# Side-chain swaps in a nanobody against the toxin CcdB

The starting design was a nanobody that lay against the toxin CcdB from Sulfitobacter, using its framework as well as its three CDR loops.

Target sequence: MSKYNLHPTQVEGEYLLDVQTDLLDVQSTRMMVPVLPQAAVPNAVRSLHPAFDMDGKMFVMATHLMGAVPKAALRPPIRNFAEHGDQITRALDFLFQGY

Starting nanobody: EVQLVESGGGVVQPGGSLRLSCVASRISIPLRRIAWYRQTPGNQRDWLATITSDGATGYADSVKGRFTVSRDNAKNTVYLQMNSLRPEDTALYYCRDARAFYWGQGTLVTVSS

All structures and binding outcomes here were predicted by computation, not measured. Numbering runs sequentially along each chain, without an antibody scheme.

Framework residues Y37, Q44, R45 and W103 held the target loop from T9 to E12, while the nanobody's R96 formed a salt bridge with target E14. Framework W47 covered target A39 and A40, and T52 and A56 of CDR2 rested on target P42. CDR1 and CDR3 met target L65, with CDR3 also reaching V69.

Each candidate was made from the best design so far, called the parent, and compared with it. All swaps were in the nanobody.

## 1. R33Q/G58S

R33Q/G58S was computed to be strongly unfavorable. In the parent, R33 of CDR1 hydrogen-bonded to the backbone of target A40 and leaned on L65, while G58 of CDR2 grazed target A39 and P42. The candidate could not be placed reliably, so neither swap could be singled out.

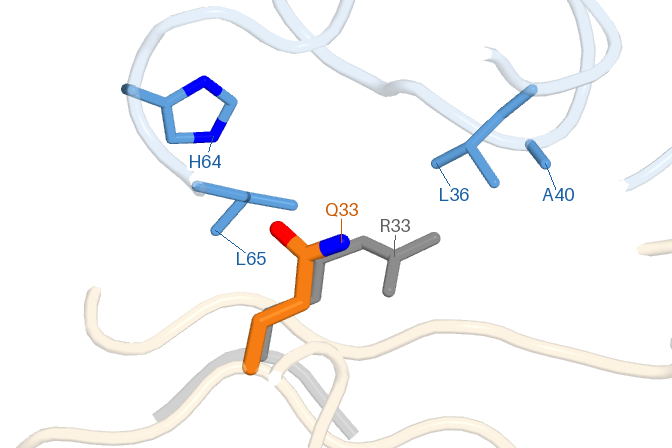
R33Q near target A40 and L65, with the old side chain gray, the new one orange and target residues blue. Dashes in these pictures mark polar contacts in a single prediction; the text goes by what most predictions agree on, which may be fewer bonds.

## 2. R33K/D54N/Y59F

With R33K/D54N/Y59F, predicted affinity fell sharply. Lysine kept the charge at position 33, and the parent's D54 and Y59 had only brushed target N43 and A39, respectively. Conservative as these swaps looked, they yielded no dependable structure to explain the loss.

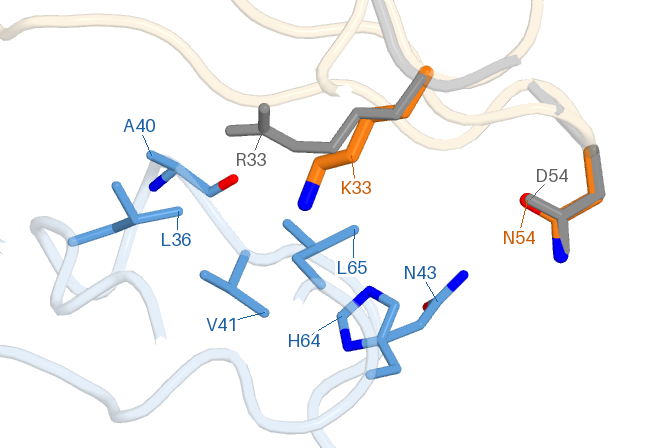
R33K/D54N overlaid on the parent's pose, near target A40, N43 and L65.

## 3. L31G/R33V/A56F

Predicted affinity rose with L31G/R33V/A56F, which became the parent. In CDR2, F56 extended the old alanine's contact with target P42 to include N43. Valine at 33 gave up the hydrogen bond to target A40, and position 31 made no lasting contact before or after. Aromatic rings pack well against proline, making F56 a plausible contributor, although its effect was not isolated.

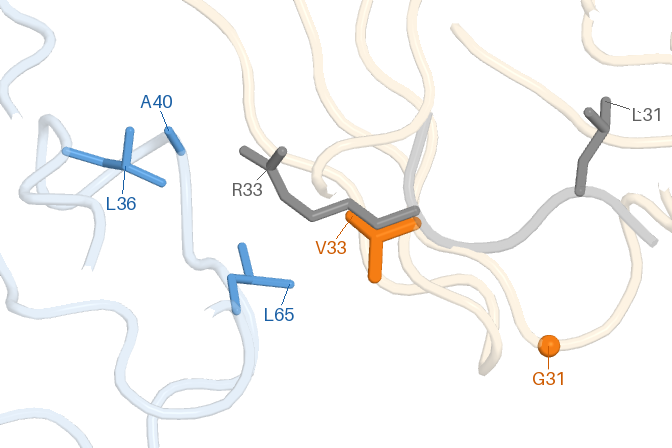
L31G/R33V with target L36, A40 and L65.

## 4. Y59F/R99E/F101N

Y59F/R99E/F101N brought a large fall in predicted affinity. The parent's CDR3 had rested R99 on target L65 and F101 on target V69. No trustworthy pose emerged, but a carboxylate and a small amide would probably cover this hydrophobic surface poorly. Y59F, formerly at the edge of target A39, may also have mattered.

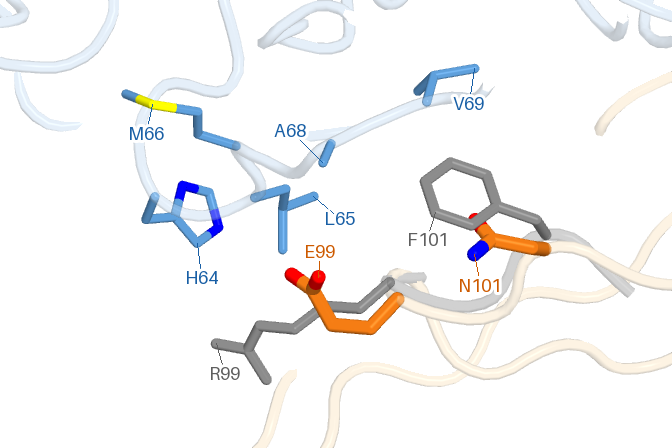
R99E/F101N overlaid on the parent's pose, near target L65 and V69.

## 5. R99A

The single swap R99A was computed to be favorable and was carried forward. Alanine lay against target L65, as arginine had. A methyl group apparently sufficed, perhaps sparing the cost of confining a long, charged side chain beside a leucine.

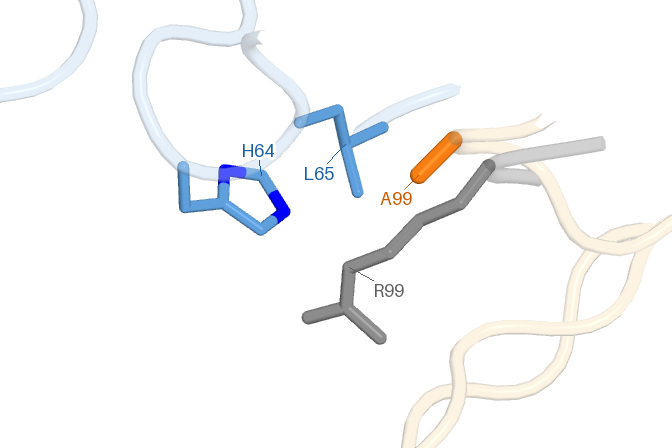
R99A beside target H64 and L65.

## 6. T52D/F56M

T52D/F56M left predicted affinity about level, and the parent stayed. M56 covered target P42 and N43 as phenylalanine had, while D52 traded threonine's packing on P42 for glancing contact with both. Another large hydrophobic residue thus seemed acceptable at 56, unless the two swaps offset each other.

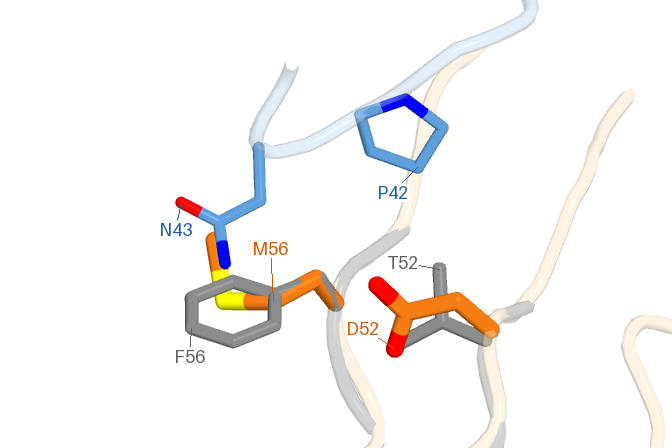
T52D/F56M beside target P42 and N43.

## 7. A98M

A98M was computed to be roughly neutral and was not kept. In CDR3, alanine had skimmed target L65, and methionine also reached L36 and A40, but just as lightly. The nanobody's T50 gained a hydrogen bond to the backbone of target A40, with no evident net benefit.

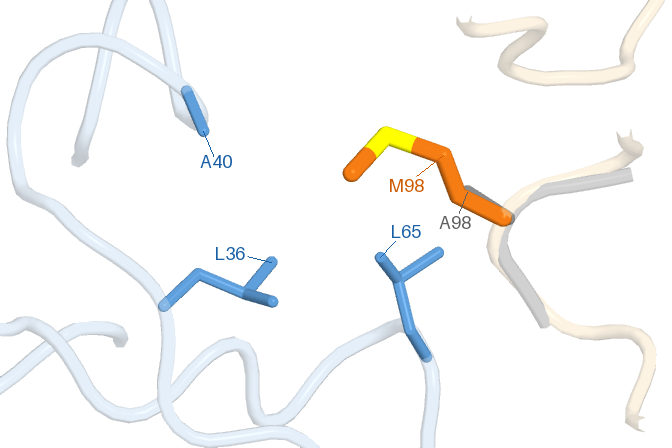
A98M among target L36, A40 and L65.

## 8. G58I

Predicted affinity fell steeply with G58I. Glycine had sat just within reach of target A39 and P42, and the isoleucine candidate found no convincing placement. There may be little room for a side chain here, or CDR2 may need glycine's backbone freedom. Either reading also fits candidate 1, which carried serine at this position.

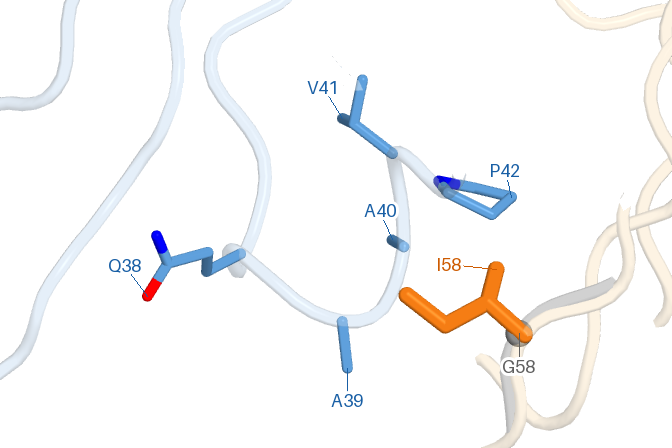
G58I overlaid on the parent's pose, near target A39 and P42.

## 9. V33L/F56V/A99V

V33L/F56V/A99V was computed to be highly unfavorable. In the current parent V33 rested on target L65, a contact that leucine lost. V56 still met target P42 and N43, V99 still met L65, and T50 gained a hydrogen bond to target A40. The loss at 33 was one possible cause, and the smaller surface of valine at 56 another.

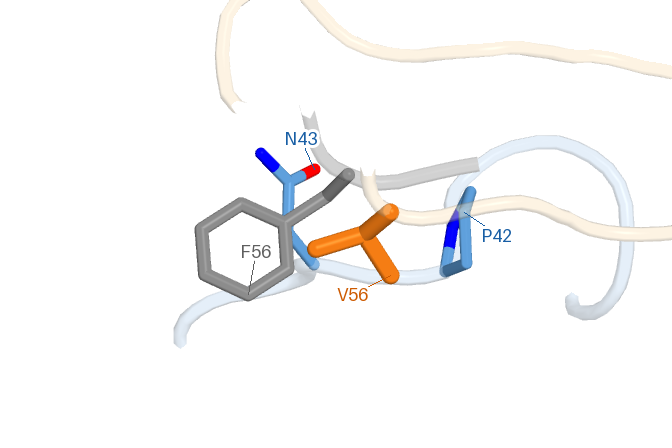
F56V beside target P42 and N43.

## 10. A98G/A100T/F101I

With A98G/A100T/F101I, predicted affinity rose, and all three swaps were kept. I101 stayed on target V69 but lacked phenylalanine's contact with target L16. G98 grazed target P34 and L65, position 100 remained without stable contact, and T50 gained a hydrogen bond to the backbone of target A40. A trimmer CDR3 may have settled more easily, though the contacts identified no single cause.

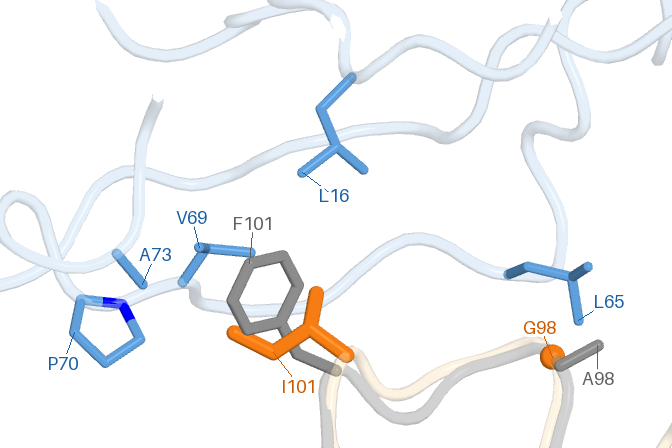
A98G/F101I with target L16, L65 and V69.

## 11. V33S/F56A/Y59V

A steep fall in predicted affinity followed V33S/F56A/Y59V. Each smaller side chain surrendered a target contact: S33 lost L65, A56 lost N43 while keeping P42, and V59 lost a light touch on A39. Framework Q44 gained packing on target Q10, apparently too little to compensate.

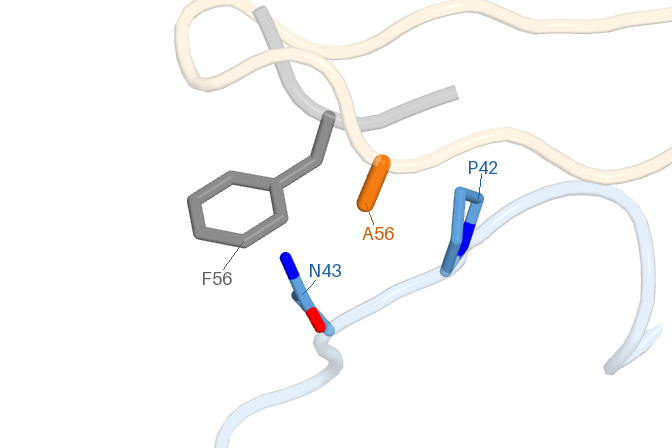
F56A beside target P42 and N43.

## 12. P30R/T52N

P30R/T52N was computed to be favorable and became the parent. Where threonine had packed against target P42, asparagine hydrogen-bonded to its backbone. Proline's backbone can only accept such a bond, and asparagine's amide is a suitable donor. Meanwhile, T50 lost its bond to target A40. Position 30 had no persistent contact in either form, but an indirect effect through CDR1 remained possible.

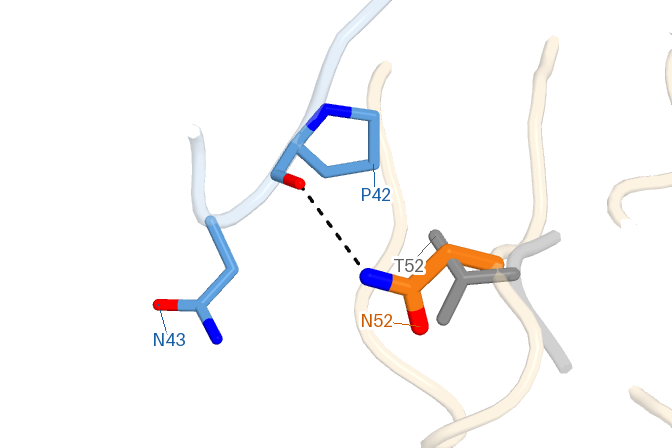
T52N beside target P42 and N43.

## 13. N52P/F56L/A99I

Predicted affinity fell far below the parent's with N52P/F56L/A99I. No reliable complex was obtained, leaving the cause uncertain. Proline could not donate the hydrogen bond to target P42, leucine lacked the flat ring that had covered P42 and N43, and isoleucine may have crowded target L65.

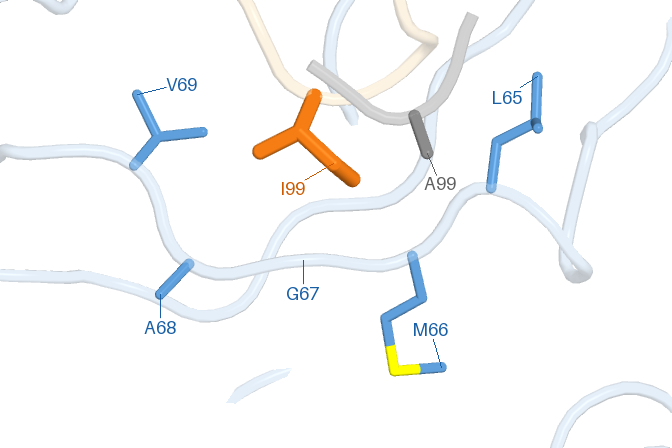
A99I near target L65 and V69.

## 14. R96S

R96S alone was computed to be severely unfavorable. Serine was too short and lacked the charge to replace arginine's salt bridge with target E14, and the nanobody no longer had a well-defined placement. The charge pair probably anchored the base of CDR3.

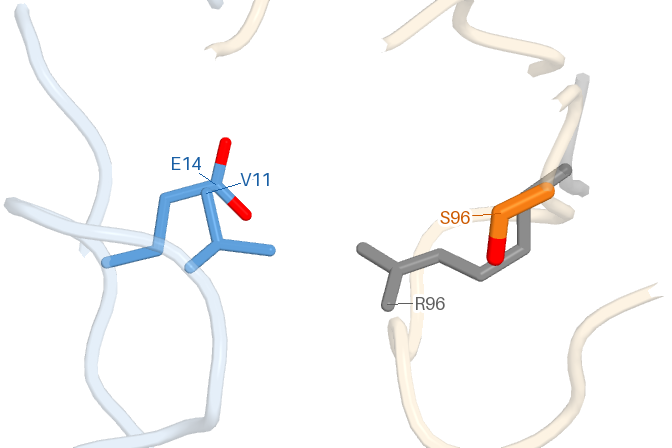
R96S with target V11 and E14.

## 15. V33L/G98N

For V33L/G98N, predicted affinity fell markedly. Leucine at 33 again lost target L65, merely brushing H64, and N98 made only faint contacts with target P34, L36 and L65. T50 gained packing and a hydrogen bond on target A40, and N52 added packing on P42. Together with candidate 9, this suggested that leucine fitted position 33 poorly, though it was never tested alone.

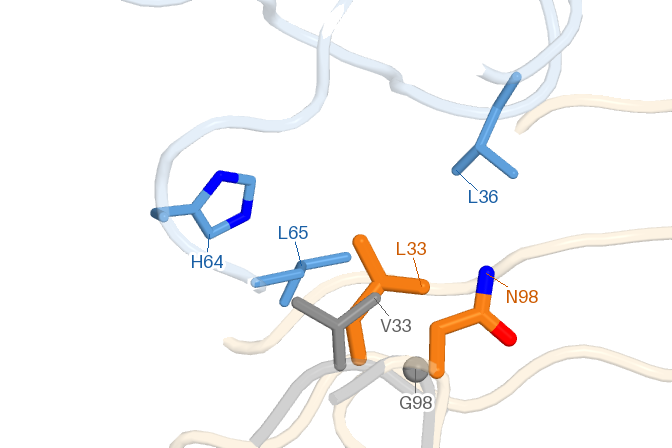
V33L/G98N among target L36, H64 and L65.

## 16. V33I/N52T/F56S

V33I/N52T/F56S was computed to be very unfavorable. I33 only skimmed target H64 and L65, T52 replaced the hydrogen bond to target P42 with packing, and T50 lost its hold on that proline. S56 still met P42 and hydrogen-bonded to target N43, while Q44 gained packing on target Q10. These gains seemingly could not make up for the lost ring and contacts.

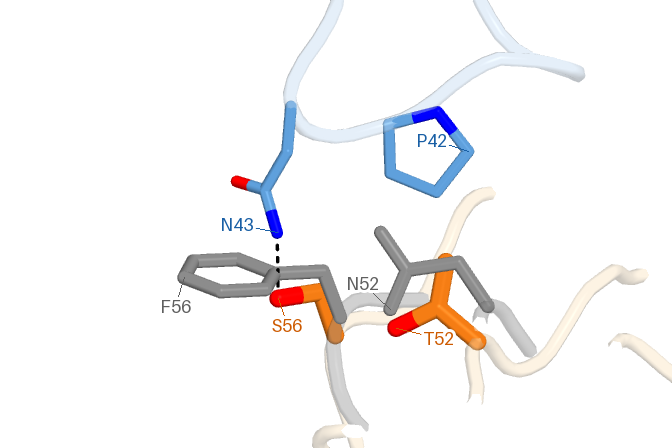
N52T/F56S beside target P42 and N43.

## The resulting design and what the target wants

Candidate 12 was the best overall, with predicted affinity far above the starting design's and a confidently modelled interface. It carried P30R/L31G/R33V/T52N/A56F/A98G/R99A/A100T/F101I.

Final nanobody: EVQLVESGGGVVQPGGSLRLSCVASRISIRGRVIAWYRQTPGNQRDWLATINSDGFTGYADSVKGRFTVSRDNAKNTVYLQMNSLRPEDTALYYCRDGATIYWGQGTLVTVSS

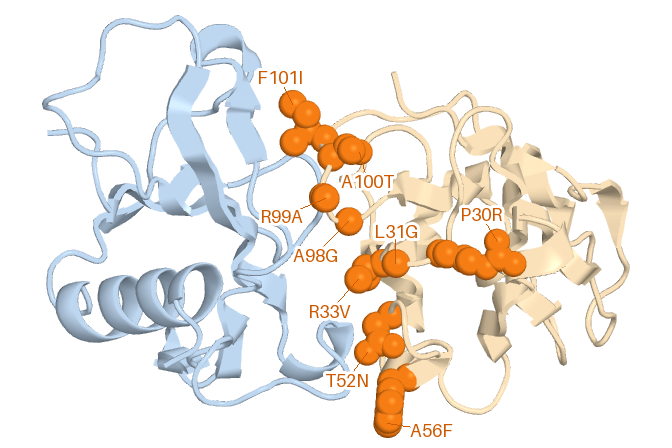
The whole final complex, with the target pale blue, the nanobody pale orange and side chains that differ from the start as orange spheres.

The predictions favor a binder that keeps R96 paired with target E14. Framework Y37, Q44, R45 and W103 on the target's T9 to E12 loop, and W47 on target A39 and A40, also carried the interface, although none was varied.

Around target P42 and N43, the favored combination is a large hydrophobic residue at 56, asparagine at 52 to bond with the backbone, T50 against the proline and glycine at 58. Over target L65 and V69, the predictions favor compact nonpolar side chains: valine at 33, alanine at 99 and isoleucine at 101.

The clearest changes to avoid are removing the salt bridge and adding bulk at 58. Combined swaps also argue, less firmly, against small residues at 56, replacements for V33, and acidic or polar groups at 99 and 101. An extra hydrogen bond is no guarantee: the one from T50 to target A40 appeared whether predicted affinity rose, held or fell.